# A nanobody against a TetR family regulator

The target is a TetR family transcriptional regulator C-terminal domain-containing protein from Streptomyces.

Target sequence: MPSRQACAGETELRPAVGKSFHAFWDGVQASPGEQLAGYELVHYALRQAGMEKLARRQYRHYLDVHEDLVTDIAEQTGVRWTVPGPVLARCLNSVLDGLTMCWLIDRDTESNRAVLDLTGRHLETLAVSRADVLSA

Starting nanobody: QVQLQESGGGLVQAGGSLRLSCAASAANYFIYRMGWYRQAPGKERAAAAAARRSGETYAADSVKGRFTISRDNAKNTVYLQMNSLKPEDTAVYYCAALVYGGILKYYWGQGTQVTVSS

The predicted pose of the binder on its target:
């Protein structure tokens, strides 16, 4: 009850996610050519014999980054994710890749903002306020 | 966008110690990995040690047990404690940060010379 009155964890969850999504989105918009080149490099590596290890290493880094990000958000906001961290990381990675590719094609920023908002709301449903648990 | 400031290099006798530090100037981004690469004369730049934001660390076999990396996420700073230094550790040491902002990008410091005399 006490930490629920501060429900800053849940309110802070949406702002914390929003802040992370804004940082991600700013990076994509600032360097669309680099985003496209990154996808081209992975596709090239997947076609070239002997380059499979490079593609796997790059992909592993992105999955790790998203897992670290959601872990940071949970610690920062006093929540616990109700799904395993690696699953959440893959889900987030898939959504962000998809909306990046869509935007590279049509430059529809408003649709991407809507998808980011939808994703933030979805993440909220996967979190529980765990102030008592976190303090244990 | 990200700038790295290294310090702590210098000249030391074999068996001695040095501590390198590297601070990232950052306002609002996610630094996934910070670490140190080194380049000895006539050799390619190679990873020496790195720390993931989660706390996981890596050290090259040639420095395991002698070099210890640590990271202060609140200060965006990484430290490399180098003990039992050998002449073959002589190199320019570059701070590197792997930063996420839509893509993962490496940012590099200017490098700091470490010289280990016999």
């Amino acid at each position: 009850m006490p930490s629920r009155q501060a429900c800053a964890g849940e309110t802070e969850l949406r702002p914390a996610v929003g802040k992370s999504f804004h940082a991600f989105w700013d990076g994509v918009q600032a360097s669309p050519g680099e985003q496209l080149a990154g996808y081209e490099l992975v596709h090239y590596a997947l076609r070239q014999a002997g380059m499979e290890k490079l593609a796997r290493r790059q992909y592993r880094h992105y999955l790790d980054v998203h897992e670290d990000l959601v872990t940071d958000i949970a610690e920062q906001t006093g929540v616990r994710w109700t799904v395993p961290g690696p699953v959440l990381a893959r889900c987030l990675n898939s959504v962000l890749d998809g909306l990046t590719m869509c935007w590279l094609i049509d430059r529809d920023t408003e649709s991407n903002r809507a998808v980011l908002d939808l994703t933030g709301r979805h993440l909220e449903t996967l979190a529980v306020s765990r102030a008592d648990v976190l303090s244990a | 966008q990200v700038q790295l400031q290294e310090s702590g290099g210098g000249l030391v006798q074999a068996g001695g110690s040095l501590r390198l530090s590297c601070a990232a100037s950052a306002a609002n981004y996610f630094i996934y990995r910070m670490g140190w690469y080194r380049q000895a004369p006539g050799k390619e730049r190679a990873a020496a040690a790195a720390a993931r934001r989660s706390g996981e660390t890596y050290a090259a076999d040639s420095v395991k047990g002698r070099f210890t990396i640590s990271r202060d996420n609140a200060k965006n700073t990484v430290y490399l404690q180098m003990n039992s230094l050998k002449p073959e550790d002589t190199a320019v040491y570059y701070c590197a940060a792997l930063v996420y902002g839509g893509i993962l990008k490496y940012y590099w410091g200017q490098g700091t010379q470490v010289t280990v005399s016999s």

The site is mostly helical. Target D64, D68 and D72 form an acidic stripe beside hydrophobic V65 and L69, faced by binder F30 and Y32 in CDR1 and R52 and R53 in CDR2. The binder's CDR3 covers target F24, H61, Y62 and H66 and reaches E34 and Q35. Numbering is sequential along each chain, not by an antibody scheme.

All structures here are computer models, and all binding effects are predicted from them rather than measured. Each mutant is compared with its parent, the best design so far.

## The loops around target Q35, H61 and D64

Binder I103→L/L104→V is predicted to destabilize the complex greatly, so the parent stays. Position 103 lies against target E34 and Q35 with either side chain. V104 still touches target Y62 and gains V65, but loses H61 and the backbone hydrogen bond to Y62. The shorter, β-branched valine may seat the loop differently, though its effect is not isolated.

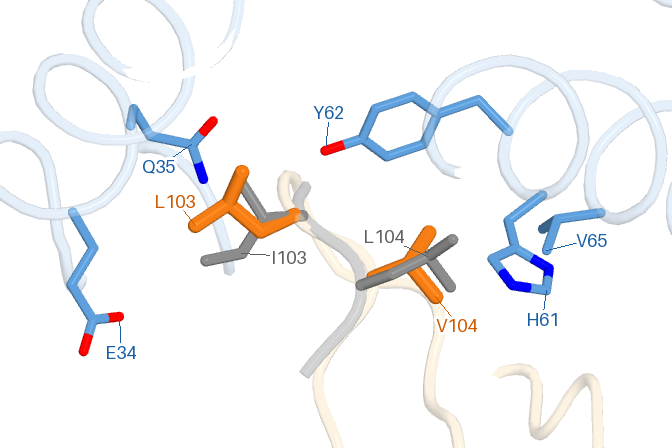
Binder I103→L/L104→V, with old side chains gray, new ones orange, and target E34, Q35, H61, Y62 and V65 blue. The close-ups each come from a single predicted structure, whose polar contacts are dashed; the description keeps to bonds found in a majority of the models.

F30→N/R33→T/G102→S is predicted to be very harmful and is dropped. In the parent, F30 rests on target V65, D68, L69 and D72, R33 grazes target H61, and the G102 backbone hydrogen-bonds to target Q35. The mutant cannot be placed reliably. Losing a hydrophobic ring or glycine's backbone freedom could each contribute.

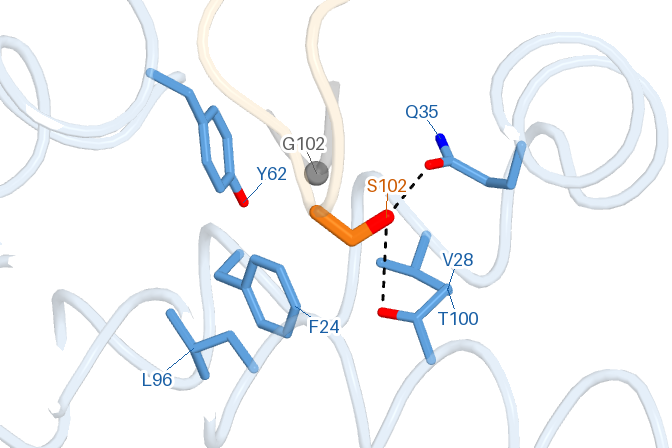
Binder G102→S among target F24, V28, Q35, Y62 and L96.

For Y32→H/R52→H/K105→Y, the prediction is strong destabilization, and the parent stands. Its Y32 hydrogen-bonds to target D64, while R52 forms salt bridges with target D64 and D68, and K105 with target E34. The new contacts are uncertain, but removing positive charge plausibly weakens attraction to this acidic surface.

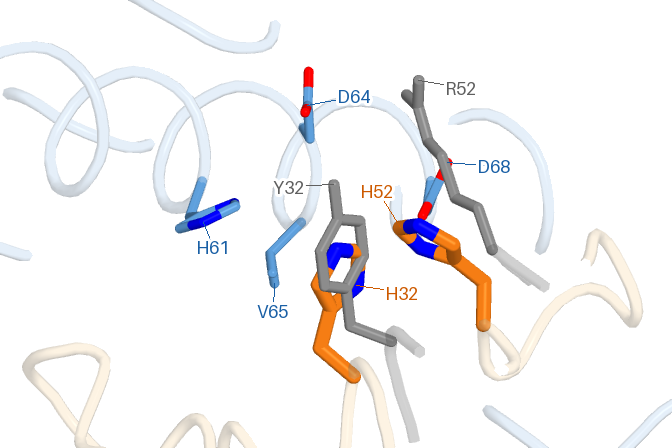
Binder Y32→H/R52→H beside target H61, D64, V65 and D68.

R33→Y/V99→I is predicted to stabilize the complex and becomes the parent. R33 only brushes target H61, and neither Y33 nor either residue at 99 holds a steady target contact. Neighbouring binder Y32 gains a hydrogen bond to target H61. The benefit may therefore be indirect, and cannot be assigned to one replacement.

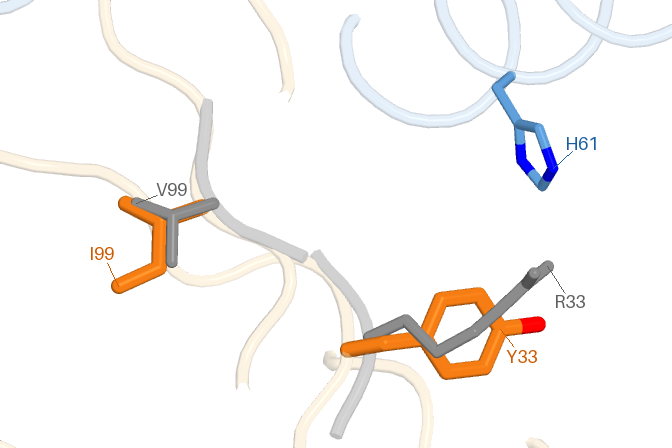
Binder R33→Y/V99→I, shown with target H61.

## The acidic helix and the patch at target A23 and G27

R52→H/G101→M is predicted to be severely harmful and is set aside. Parent R52 packs against target D64 and D68, forming a salt bridge with the latter, while G101 skims target A23, F24, G27, V28 and Q35. Histidine is shorter than arginine and mostly neutral, and methionine adds bulk. Without a dependable model of the mutant, the cause remains open.

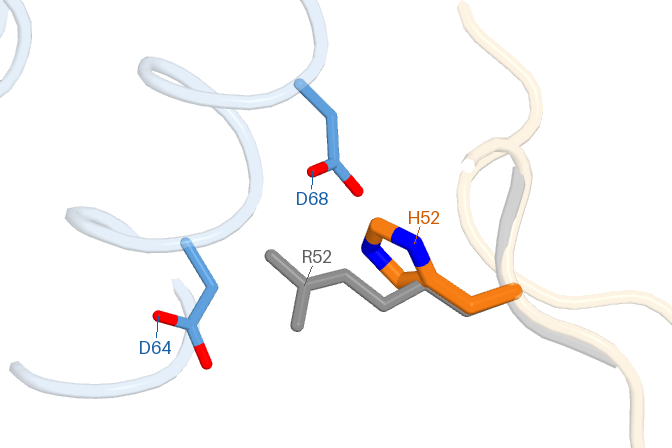
Binder R52→H, laid onto the parent's pose, near target D64 and D68.

A large destabilization is predicted for F30→S/Y32→R, which is discarded. In the parent, F30 covers target V65, L69 and the adjoining aspartates, and Y32 contacts target H61, D64 and V65. No trustworthy pose emerges for the mutant. The result suggests that an added positive charge cannot make up for losing both rings.

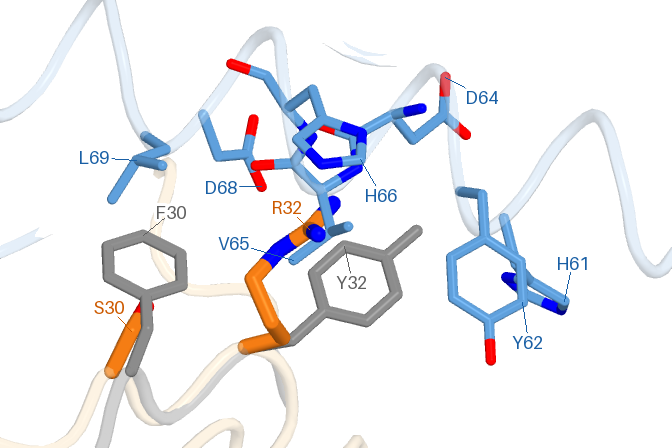
Binder F30→S/Y32→R, laid onto the parent's pose, with target H61, D64, V65, D68 and L69.

Y33→R/S54→V/G101→M is predicted to be helpful and becomes the parent, restoring R33 and keeping I99. Where S54 hardly reaches target D68, V54 packs against target D68 and T71, plausibly using their nonpolar carbons. The backbone hydrogen bond to target Q35 passes from G102 to M101, and binder Y29 settles onto target A23 and G27. R33 again grazes target H61, while Y32 loses its hold on that residue. The added packing may outweigh this loss, but no replacement earns the credit alone.

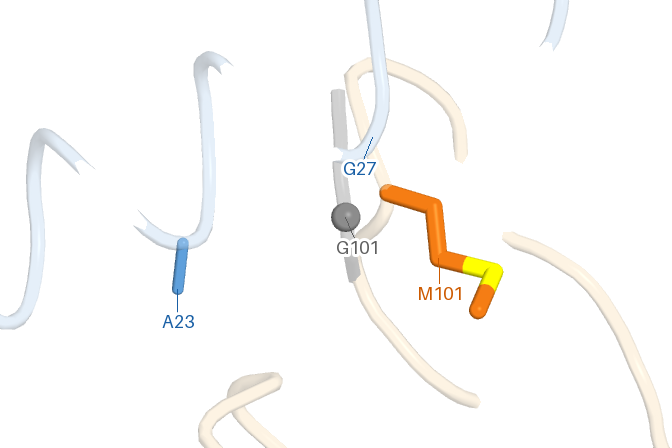
Binder G101→M, shown with target A23 and G27.

Y32→D/R52→N is predicted to destabilize the complex sharply and is not kept. It removes a ring lying on target D64, V65 and D68, along with the salt bridge from R52 to target D68. The mutant's placement is unresolved, but an aspartate facing this acidic stripe would probably be repelled.

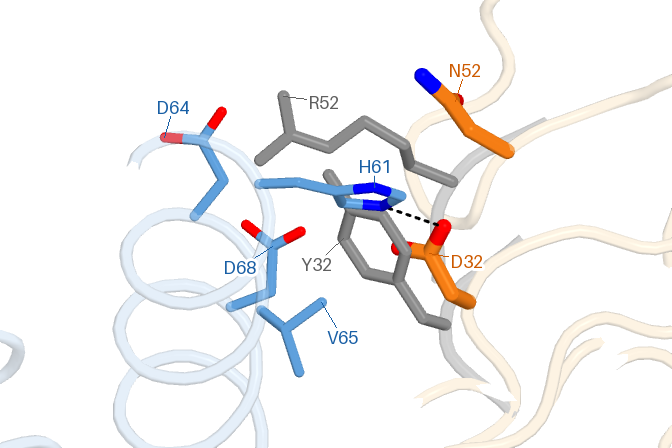
Binder Y32→D/R52→N beside target H61, D64, V65 and D68.

## Along the helix from target Y62 to D72

F30→M/L104→Y is predicted to do great harm, leaving the parent unchanged. There, F30 spans target V65, D68, L69 and D72, while L104 packs against target Y62 and V65 and makes a backbone hydrogen bond to Y62. The mutant yields no reliable contacts. Flexible methionine may imitate a flat ring poorly, or tyrosine may not fit leucine's space.

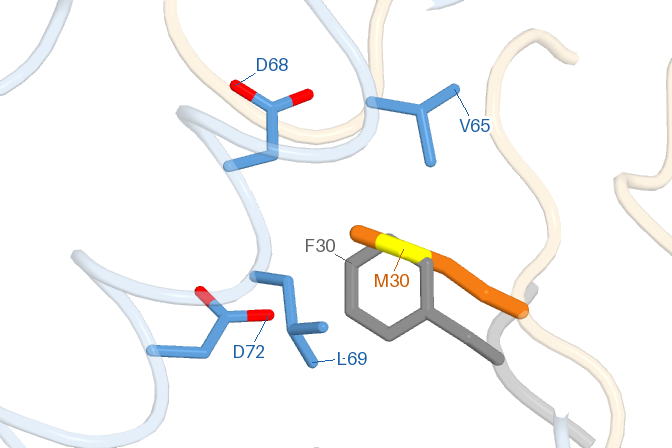
Binder F30→M against target V65, D68, L69 and D72.

With F30→V/R53→Q, the complex is predicted to be much less stable, and the parent remains. V30 keeps only a faint touch on target L69. Q53 packs against target D68, whereas R53 packs and forms a salt bridge with target D72. Both lost reach and lost charge are likely costs.

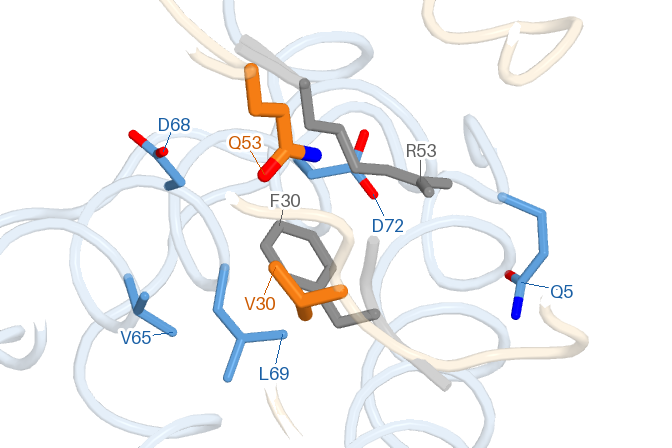
Binder F30→V/R53→Q with target V65, D68, L69 and D72.

F30→Y/L104→K is predicted to be highly harmful and is dropped. Both parent residues touch hydrophobic target V65, and the mutant has no convincing pose. Burying a new hydroxyl or a charged amine without a partner could be costly, since each must shed water.

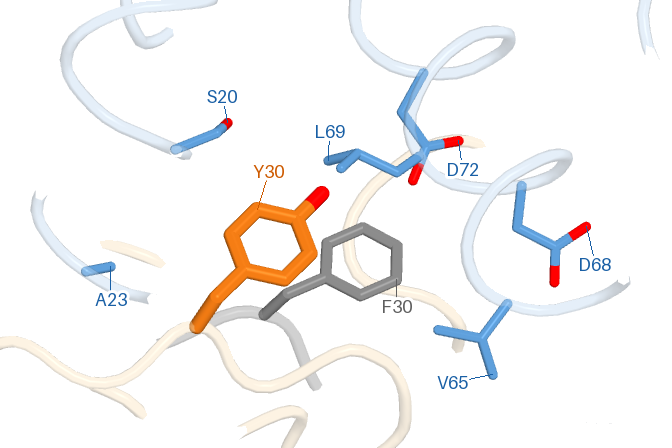
Binder F30→Y near target A23, V65, D68, L69 and D72.

Y29→L/R53→H is predicted to destabilize the complex, so the parent holds. Y29 lies on target A23 and G27, but L29 scarcely reaches A23. H53 only brushes target D68 and D72, losing the salt bridge to D72, and binder V54 leaves target T71. Both new side chains seem too short for the parent's contacts.

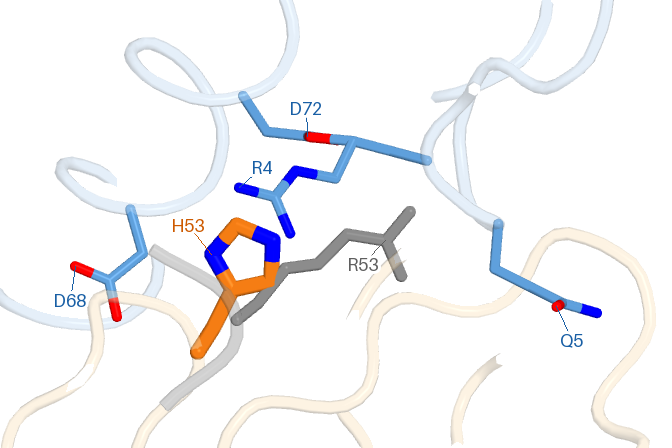
Binder R53→H with target R4, Q5, D68 and D72.

The prediction for L104→F/K105→R is harmful, and neither replacement is kept. R105 preserves the salt bridge to target E34. F104 adds target H61 to its packing on Y62 and V65 but loses the backbone hydrogen bond. Elsewhere, binder Y29 stops packing against target G27, and R53 against target D72. The larger ring may shift the whole nanobody.

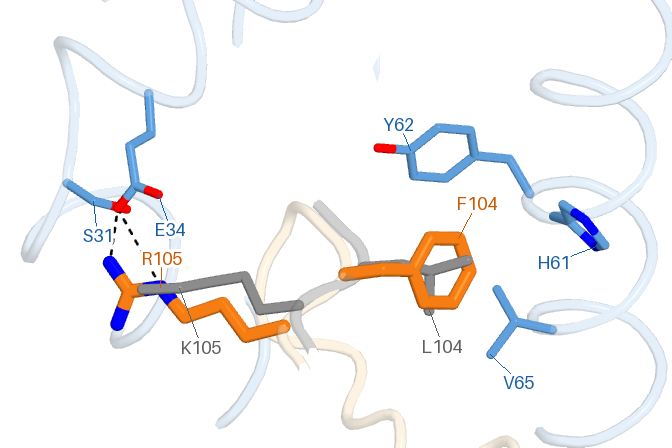
Binder L104→F/K105→R with target S31, E34, H61, Y62 and V65.

## The surfaces around target D68 and H61

R52→H/E56→R is predicted to stabilize the complex and becomes the parent. H52 makes only glancing contact with target D68, but R56 takes over the salt bridge, from a position where E56 has no steady contact. An acid is also removed from a loop facing acids. This compensation may explain why R52→H fares better here than in the earlier mutants, although their other replacements differ too.

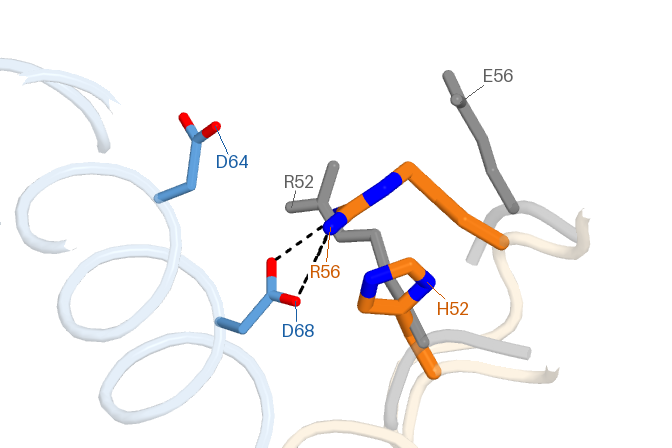
Binder R52→H/E56→R beside target D64 and D68.

F30→I/V54→P is predicted to be strongly destabilizing and is set aside. F30 rests on target D68, L69 and D72, whereas I30 makes no lasting contact. V54 covers target D68, T71 and D72, whereas P54 merely grazes D68. Hydrophobicity alone appears insufficient at 30, and proline may distort CDR2.

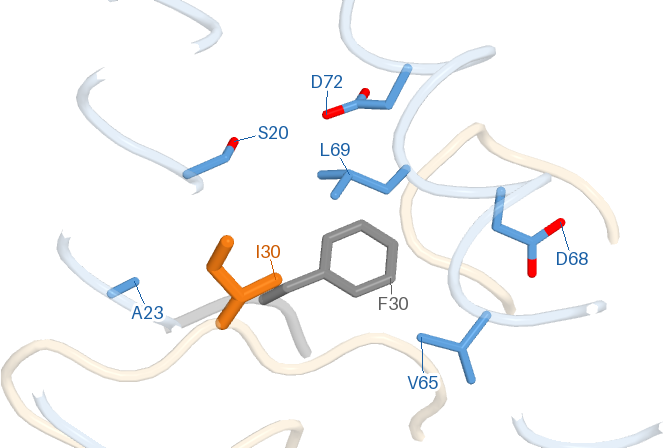
Binder F30→I near target A23, V65, D68, L69 and D72.

R33→Y/L104→N is predicted to be very harmful, and the parent is retained. Its R33 lightly touches target H61, while L104 packs against target H61, Y62 and V65. The mutant's binding geometry is uncertain. Since Y33 appears in an earlier favourable mutant, suspicion falls on polar asparagine replacing leucine.

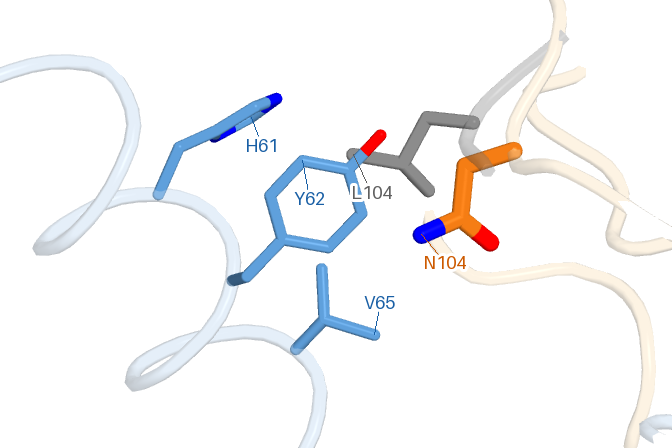
Binder L104→N, laid onto the parent's pose, with target H61, Y62 and V65.

## The whole interface

The best design carries R52→H/S54→V/E56→R/V99→I/G101→M. It is predicted to form a far more stable complex than the starting nanobody, and its interface is modelled with confidence.

Final nanobody: QVQLQESGGGLVQAGGSLRLSCAASAANYFIYRMGWYRQAPGKERAAAAAAHRVGRTYAADSVKGRFTISRDNAKNTVYLQMNSLKPEDTAVYYCAALIYMGILKYYWGQGTQVTVSS

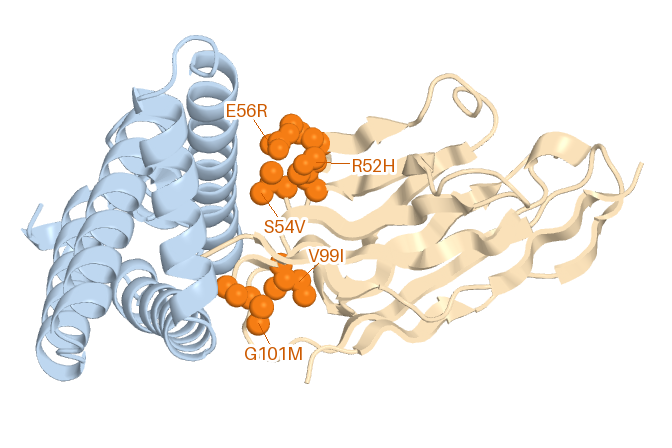
The final complex, with the target pale blue, the binder pale orange, and side chains that differ from the start as orange spheres.

The predictions favor a binder that lays F30, Y32 and L104 along the target helix: aromatic rings at 30 and 32, and leucine with its backbone hydrogen bond at 104. Every mutant altering these fares worse, though always alongside other replacements. Binder Y100 packs among target F24, Y62, V65 and H66 and hydrogen-bonds to H66, but is never varied.

Around this core, they favor long, positive side chains, with binder R53 reaching target D72, R56 or R52 reaching target D68, and K105 reaching target E34. Compact, nonpolar V54, the ring of Y29 and a CDR3 backbone hydrogen bond to target Q35 complete the pattern. They argue against shrinking or reshaping binder F30, putting polar or bulkier residues at 104, facing the acidic stripe with another acid, and removing a salt bridge without supplying a substitute.